Engineer: The target is a protein from Phaseoleae annotated as transcription initiation factor TFIID subunit 9/adenylate kinase, possibly just one domain of it.

Its sequence is: MFIRSLQRTKLQCLKLRGFASVTPQEVLKPGDVFRKARAFTEEDVLQYAKVSFDSNPLHTESAAAKDVGFEGPLVHGMLVASLFPHIISSRFPGAVYVSQNLNFKFPVYIGDQIIAEVQATNVRANRNRYLAKFKTRCLKNGELIVIDGEAVALLPTLTVEQEQHEEP

The starting design, a 67-residue minibinder, is: QTELERMEEQIFRLYAQVQEAKPRAETDPEAAEELRRLRRELRELTKVFFPRQRAARAAQSSSSSAQ

Structure prediction before any mutation:
């Protein structure tokens, strides 16, 4: 869909530059790991609640969270998981996120120090694109896995060179 | 490369070293001491990093409204 419109312009650039000059093994290979460190704030939660319409009081009201046995307001699990597409799109601008499965194992509280991890497990090149599968997980405070799952993304070709070598 | 980006890369290096040391620390007192040192270093660096990251994000929100 929107991949097709983006592809027409970039496909001609890649064909002129020789697509095989940047192989999947040089850009992304199985085992490669990308990470992002983040701690979510009360403000982040409020903004997410606004944009998503998820105003569950467990995320915004300390008393509501404590009444059901939590330590305080929870960060939305989907907000924490949004770090995965952030990592992928930052490394591969123009990536198309195809699928994601998620397992929410433990609560994440405001202020928890999160390391999000995305590890390539399979990369298949075709003429103009790469289909990549990633193992995705978030750890809190460096040790406890709070989210795990898998992502599939369609990566643009020559991500490093597309940004630097847009020749007419 | 910003100083914040360098700190984040160091956090990831320390994290990887912690993961490598953890299984060895179960049977090796030198590895156990190394693990304690790495955890202390990681904690000290994250203590500085996360408040700075928060402040940098706040400054970008107010000044980079050129969308």
């Amino acid at each position: 869909m929107f991949i097709r419109s983006l592809q027409r312009t970039k496909l001609q650039c890649l064909k002129l530059r020789g697509f095989a000059s940047v192989t999947p093994q040089e850009v992304l290979k199985p085992g490669d790991v990308f990470r992002k460190a983040r701690a979510f704030t009360e403000e982040d939660v409020l903004q997410y609640a606004k944009v998503s319409f998820d105003s569950n009081p467990l995320h915004t009201e300390s008393a509501a969270a404590k009444d059901v046995g939590f330590e305080g307001p929870l960060v939305h699990g989907m907000l924490v998981a949004s770090l995965f597409p952030h990592i992928i799109s930052s490394r591969f601008p123009g990536a198309v996120y195809v699928s994601q499965n998620l397992n929410f194992k433990f609560p994440v509280y405001i202020g928890d120090q999160i390391i999000a991890e995305v590890q390539a497990t399979n990369v298949r090149a075709n003429r103009n694109r790469y289909l990549a599968k990633f193992k995705t997980r978030c750890l809190k405070n460096g040790e406890l896995i709070v989210i795990d799952g898998e992502a599939v993304a369609l990566l643009p070709t020559l991500t490093v060179e597309q940004e630097q070598h847009e020749e007419p | 490369q910003t100083e914040l980006e360098r700190m984040e890369e160091q956090i990831f290096r320390l994290y990887a070293q912690v993961q490598e040391a953890k299984p060895r620390a179960e049977t090796d007192p030198e590895a156990a001491e190394e693990l304690r040192r790495l955890r202390r270093e990681l904690r000290e660096l994250t203590k500085v990093f996360f408040p700075r990251q928060r402040a940098a994000r706040a400054a970008q929100s107010s000044s980079s409204s050129a969308q």

How does it sit?

Analyst: Two binder helices lie against a largely strand-built surface. On the first, Glu8 forms a salt bridge with target Lys36 and a hydrogen bond to the backbone of target Ala37. Binder Phe12 covers target Arg35 through Ala37, and binder Tyr15 rests on target Arg35, Ile115 and Leu139. On the second helix, Phe49, Phe50 and Gln53 gather around target Ala37, while Thr46, Arg54 and Arg57 reach target Gln113, Thr41 and Asp44, respectively. Binder Lys22 and Arg39 both pair with target Glu143. All structures and outcomes here are predictions, with no measured affinities behind them.

Engineer: The first trial combines F50M and Q53D. Which binds more tightly, this variant or the parent sequence, our best design so far?

Analyst: The parent sequence is predicted to, by a wide margin. Its Phe50 lies across target Ala37, Arg38, Ala39 and Gln113, and its Gln53 hydrogen-bonds to the Ala37 backbone. The variant has no reliable pose. Methionine lacks the flat ring and aspartate is shorter and charged, so either mutation could be responsible.

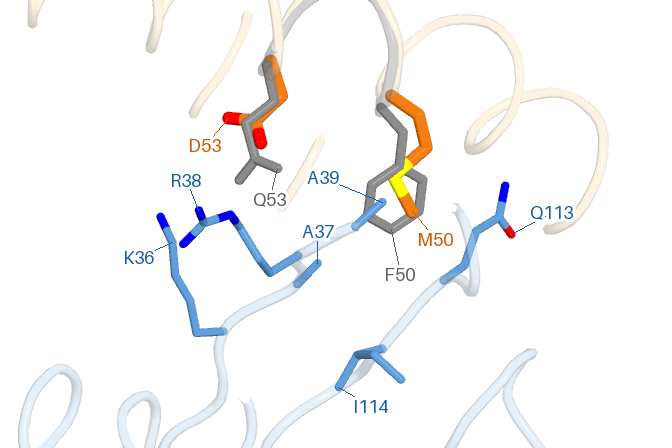
F50M and Q53D overlaid on the parent pose near target Ala37, Arg38, Ala39 and Gln113, with old side chains gray, new ones orange and target residues blue. Throughout, dashed lines are the polar contacts of just the one model drawn; the text goes by what most predictions agree on, which may be fewer bonds.

Engineer: Would you expect F49L to help the binder engage the target?

Analyst: No, it should hinder engagement severely. Binder Phe49 rests against target Ala37, and with leucine the complex cannot be placed with confidence. Alanine offers only a small surface, which may take the reach and breadth of a ring to cover.

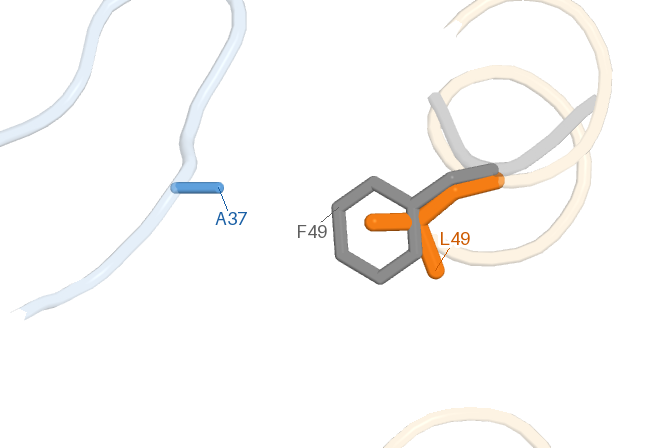
F49L overlaid on the parent pose beside target Ala37.

Engineer: Could R54S weaken the interaction?

Analyst: Unlikely; predicted binding stays similar. Binder Arg54 leans on Thr41 in a target loop, whereas serine only grazes Thr41 and Ala39. Binder Arg57 also picks up contact with target Arg38. The long side chain at 54 seems dispensable, but with no gain the parent sequence stays.

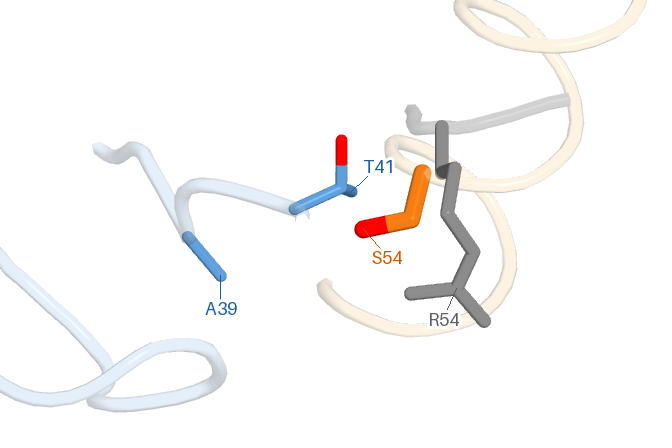
R54S beside target Ala39 and Thr41.

Engineer: Is Q53F worth pursuing for binding?

Analyst: No, it is predicted to bind far worse. Phenylalanine cannot make the hydrogen bond from binder Gln53 to the target Ala37 backbone, and no dependable pose emerges. A strand's exposed backbone probably needs a polar partner here.

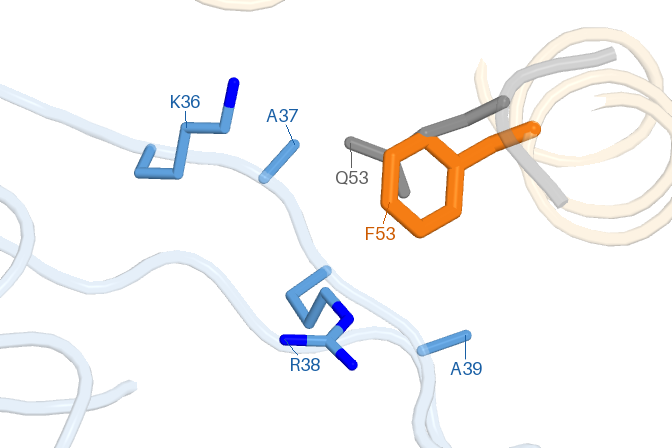
Q53F beside target Lys36 through Ala39.

Engineer: Does E8Q favour binding or disfavour it?

Analyst: The prediction disfavours it. Binder Glu8 pairs with target Lys36 while touching Ala37 and hydrogen-bonding to its backbone. Glutamine has nearly the same shape, yet the pose becomes uncertain, which suggests that the negative charge matters.

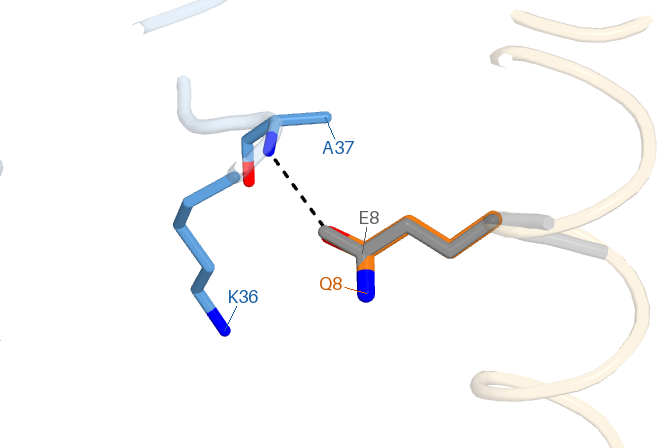
E8Q beside target Lys36 and Ala37.

Engineer: How does F50I affect affinity?

Analyst: Predicted affinity drops sharply, and there is no trustworthy pose. This time binder Phe50 changes alone, so being hydrophobic is evidently not enough. A short, branched isoleucine probably cannot stretch from target Ala37 through Ala39 over to Gln113 as the ring does.

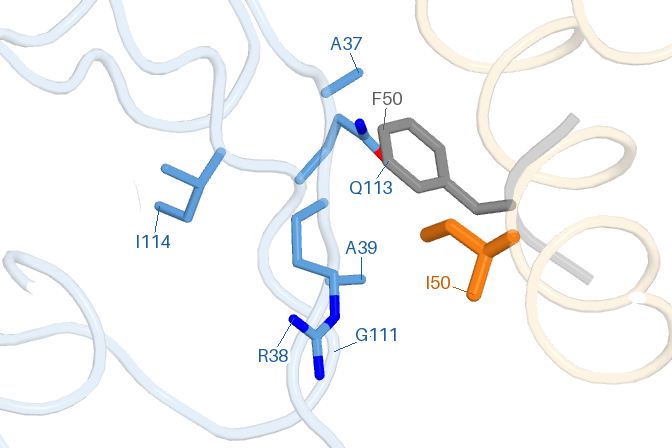
F50I among target Ala37, Arg38, Ala39 and Gln113.

Engineer: Compare L42F with the parent sequence. Which holds the target more tightly?

Analyst: The L42F variant, according to the prediction. Leu42, on the binder's second helix, has no lasting contact with the target. Phenylalanine reaches target Ile115 and the loop residues Asn141 and Gly142, apparently covering surface that leucine leaves unused. L42F joins the parent sequence.

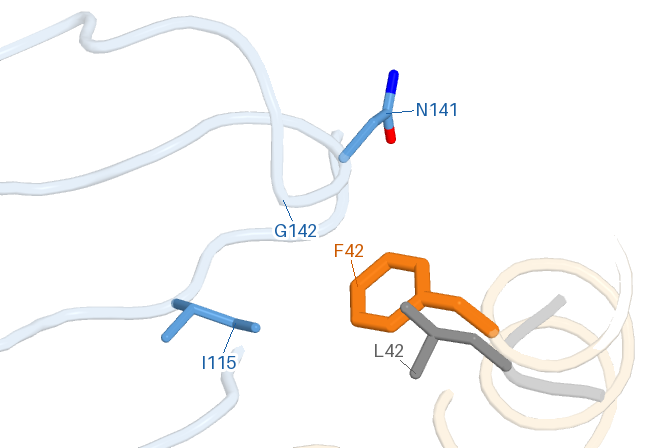
L42F beside target Ile115, Asn141 and Gly142.

Engineer: Should T46A together with A66S help engagement?

Analyst: Yes, the pair is expected to help, and both are carried forward. Binder Thr46 hydrogen-bonds to target Gln113, which alanine merely brushes, and binder Phe12 loses contact with target Ile115. Position 66, in the binder's tail, makes no consistent contact either way. These contacts do not explain the gain. Alanine's preference for helices might contribute, but neither mutation can be credited separately.

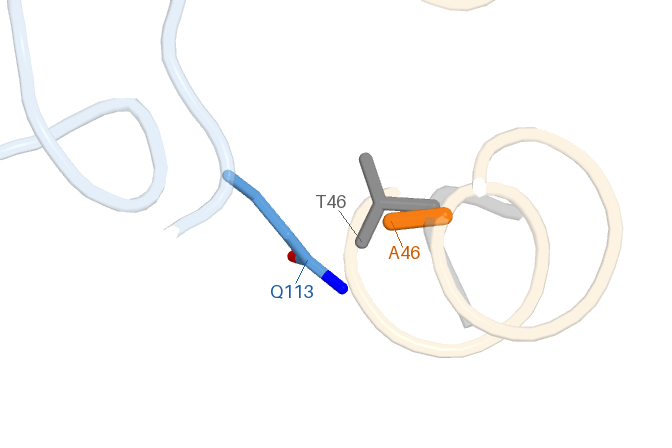
T46A beside target Gln113.

Engineer: Might Q19M weaken the interaction?

Analyst: Yes, it likely does. Gln19, on the binder's first helix, hydrogen-bonds to the backbone of target Gly142, while methionine only skims Gly142 and Arg137. Binder Val18 gains contact with target Glu143, but binder Phe42 loses target Asn141. In this setting, methionine seems to give up a polar bond for too little packing.

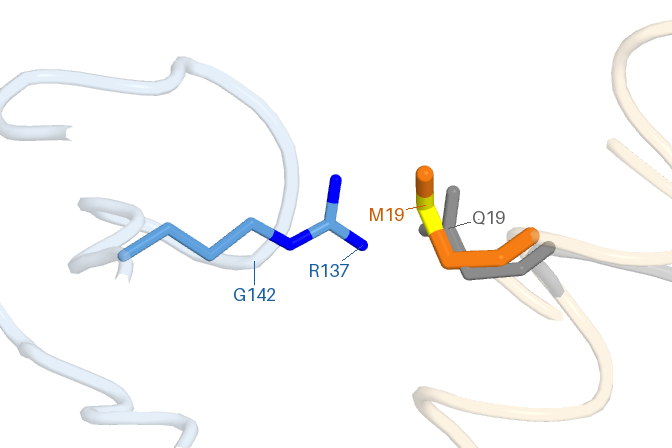
Q19M beside target Arg137 and Gly142.

Engineer: Is I11V worth taking further?

Analyst: Not for binding, which is predicted to be about the same. Ile11, on the binder's first helix, has only glancing contact with target Ile115, as does valine. Removing one carbon plausibly costs little there, and the parent sequence keeps isoleucine.

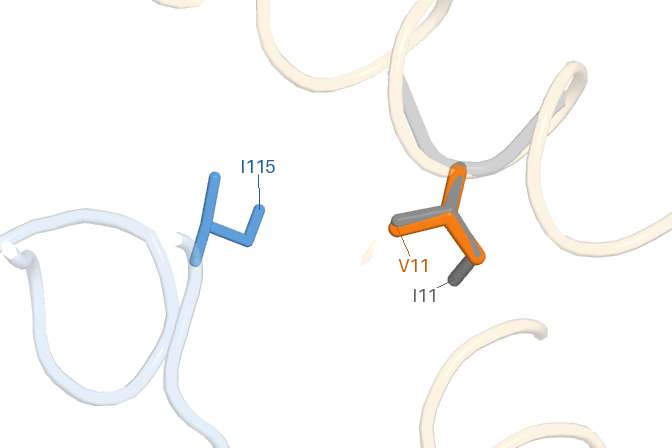
I11V beside target Ile115.

Engineer: Does A46P work for binding or against it?

Analyst: Strongly against it, in the prediction. Binder Ala46 hardly meets target Gln113, yet proline leaves no convincing pose. Proline lacks the backbone hydrogen a helix needs, so it probably distorts the second helix between Phe42 and the Phe49 and Phe50 pair.

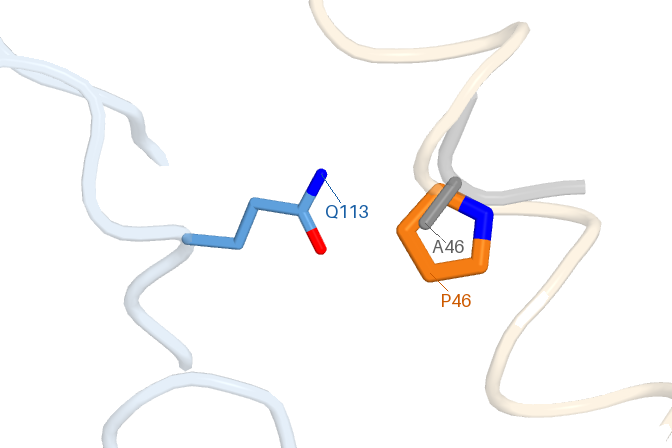
A46P beside target Gln113.

Engineer: Evaluate the effect of F50D with R54L on affinity.

Analyst: Computed affinity falls steeply, and the binder's placement becomes unreliable. The mutations remove binder Phe50 from its patch around target Ala37 and binder Arg54 from target Thr41. Since position 54 tolerates serine and position 50 fares badly even with isoleucine, the aspartate is the likelier cause, though this trial does not isolate it.

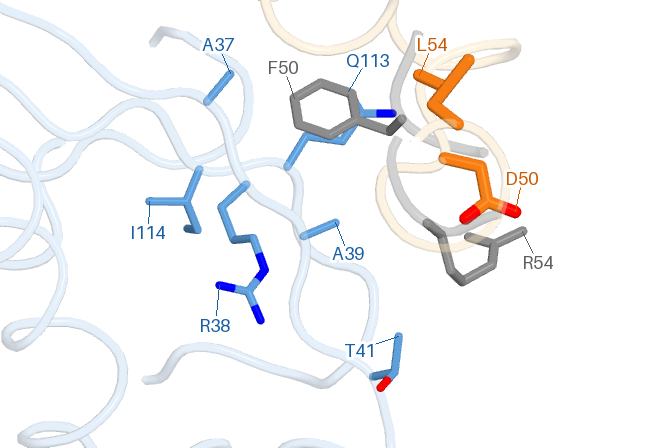
F50D and R54L overlaid on the parent pose near target Ala37 through Ala39, Thr41 and Gln113.

Engineer: Which is the tighter binder, Q53M or the parent sequence?

Analyst: The parent sequence is predicted to be much tighter. Methionine does settle against target Ala37, Arg38 and Ala39, and binder Phe12 regains target Ile115. But the hydrogen bond to the Ala37 backbone goes, along with binder Glu8's salt bridge to target Lys36 and binder Phe50's contact with target Ala39. As with phenylalanine, a nonpolar side chain seems a poor substitute for the amide of Gln53.

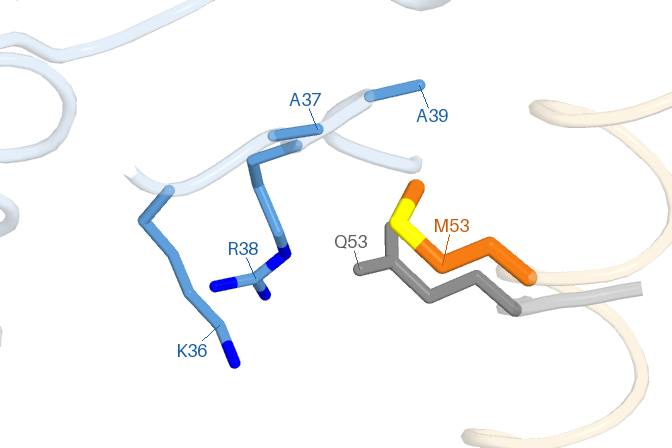
Q53M beside target Lys36 through Ala39.

Engineer: Would you expect Y15H to improve engagement?

Analyst: No, modelled engagement seems unaffected, so it is not kept. In the parent sequence, Tyr15 touches target Arg35, Ile115, Leu139 and Gly142 and hydrogen-bonds to Arg137. Histidine keeps the first three contacts and bonds to target Glu117 instead, while binder Phe42 loses target Asn141. One polar ring appears to serve about as well as the other.

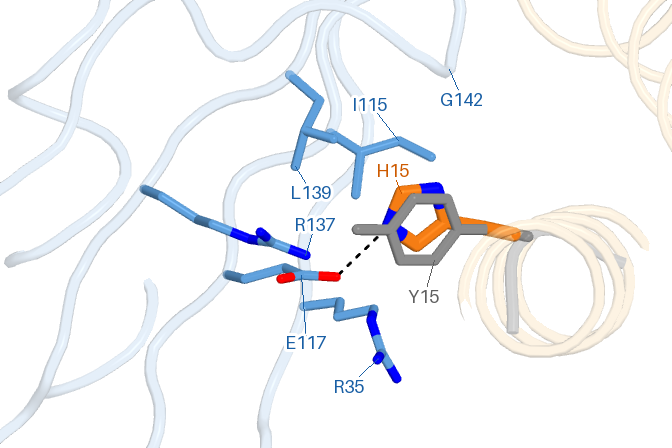
Y15H among target Arg35, Ile115, Glu117, Arg137, Leu139 and Gly142.

Engineer: Could F42R loosen the binder's hold?

Analyst: Yes, it is predicted to. Of binder Phe42's partners, target Ile115, Asn141 and Gly142, arginine retains only Gly142. Binder Gln19 also loses its bond to the Gly142 backbone, although binder Phe12 picks up target Ile115. Taken with leucine's result, this suggests the spot suits a side chain that is both large and nonpolar.

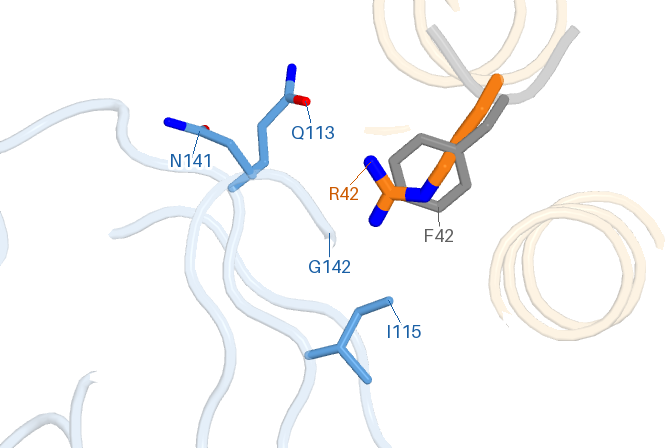
F42R near target Gln113, Ile115, Asn141 and Gly142.

Engineer: Does Y15S merit pursuing for binding?

Analyst: Yes, it is predicted to bind better, and it enters the parent sequence. Serine gives up tyrosine's contacts with target Arg35, Ile115, Arg137 and Leu139, but sits against Gly142 and hydrogen-bonds to its backbone, a bond that binder Gln19 loses. Binder Ile11 and Phe12 now press on target Ile115, and binder Val18 on target Glu143. Removing the ring may let the first helix nestle closer, which histidine, still a ring, would not allow.

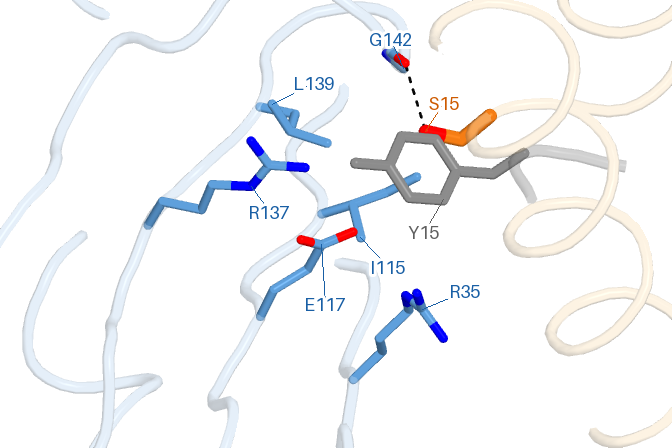
Y15S among target Arg35, Ile115, Glu117, Arg137, Leu139 and Gly142.

Engineer: Do F12L and R57I together favour binding or disfavour it?

Analyst: They are predicted to disfavour it. Leucine keeps binder Phe12's contacts with target Arg35, Lys36 and Ile115 but misses Ala37. Isoleucine at 57 rests on target Arg38, removing a close approach of positive charges but also the salt bridge to target Asp44. Binder Glu8 adds packing on target Lys36, and binder Gln19 trades its bond to target Arg137 for bonds to the Gly142 and Glu143 backbone. Either mutation could account for the decline.

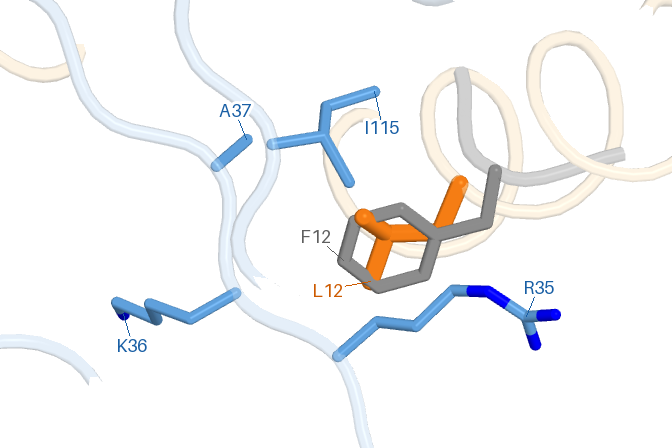
F12L beside target Arg35, Lys36, Ala37 and Ile115.

Engineer: What do Q19M and R57I together do to affinity?

Analyst: They have no discernible effect on predicted affinity, so the parent sequence stands. Methionine loses binder Gln19's bond to target Arg137, keeps Leu139, and adds Glu143 and Ile145. Binder Ile57 again rests on target Arg38, while binder Arg54 takes over the Asp44 salt bridge and bonds to the target Ala39 backbone. Binder Lys22 swaps packing on target Glu143 for a bond to its backbone.

Q19M may cost less now that Ser15 supplies the Gly142 bond, or R57I may offset it. The result also casts suspicion on F12L in the previous trial, without proving it responsible.

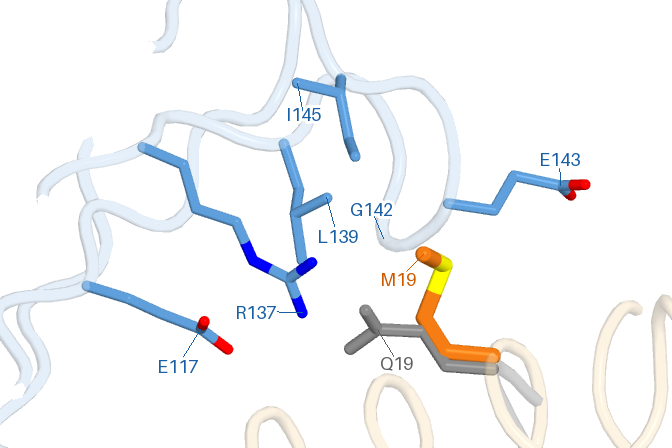
Q19M among target Arg137, Leu139, Glu143 and Ile145.

Engineer: Which design comes out best overall?

Analyst: The one carrying Y15S, L42F, T46A and A66S. It is predicted to bind far better than the start, with a confidently modelled interface.

Its sequence is: QTELERMEEQIFRLSAQVQEAKPRAETDPEAAEELRRLRREFRELAKVFFPRQRAARAAQSSSSSSQ

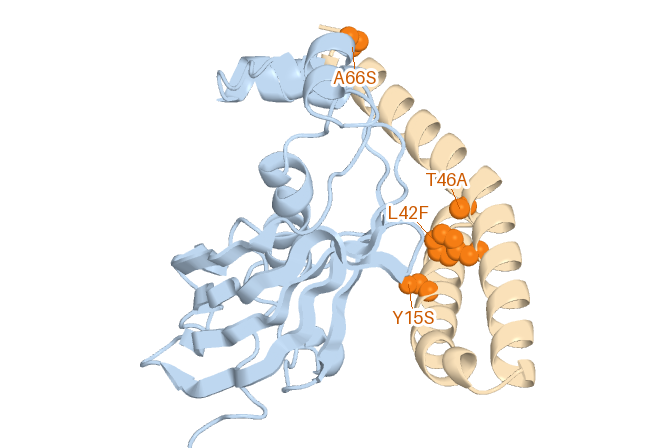
The final complex, with the target pale blue, the binder pale orange and side chains that differ from the start as orange spheres.

Engineer: What does this target want from a binder?

Analyst: The predictions favour aromatic cover and precise polar partners along the target strand around Ala37. That means phenylalanine at binder positions 49 and 50, and probably 12, with Gln53 bonding to the backbone and a negative Glu8 facing target Lys36.

Around target Ile115 and the Gly142 loop, they favour a large nonpolar ring at binder position 42 and a small hydrogen-bonding serine at 15. Binder Lys22 and Arg39 supply positive charge near target Glu143, though neither is tested. Positions 11 and 54 look more forgiving, and the effects of 19 and 57 may depend on their neighbours.

The predictions argue against aliphatic replacements for Phe49 or Phe50, nonpolar side chains at 53, losing the charge at 8, arginine at 42, and proline at 46 within the second helix.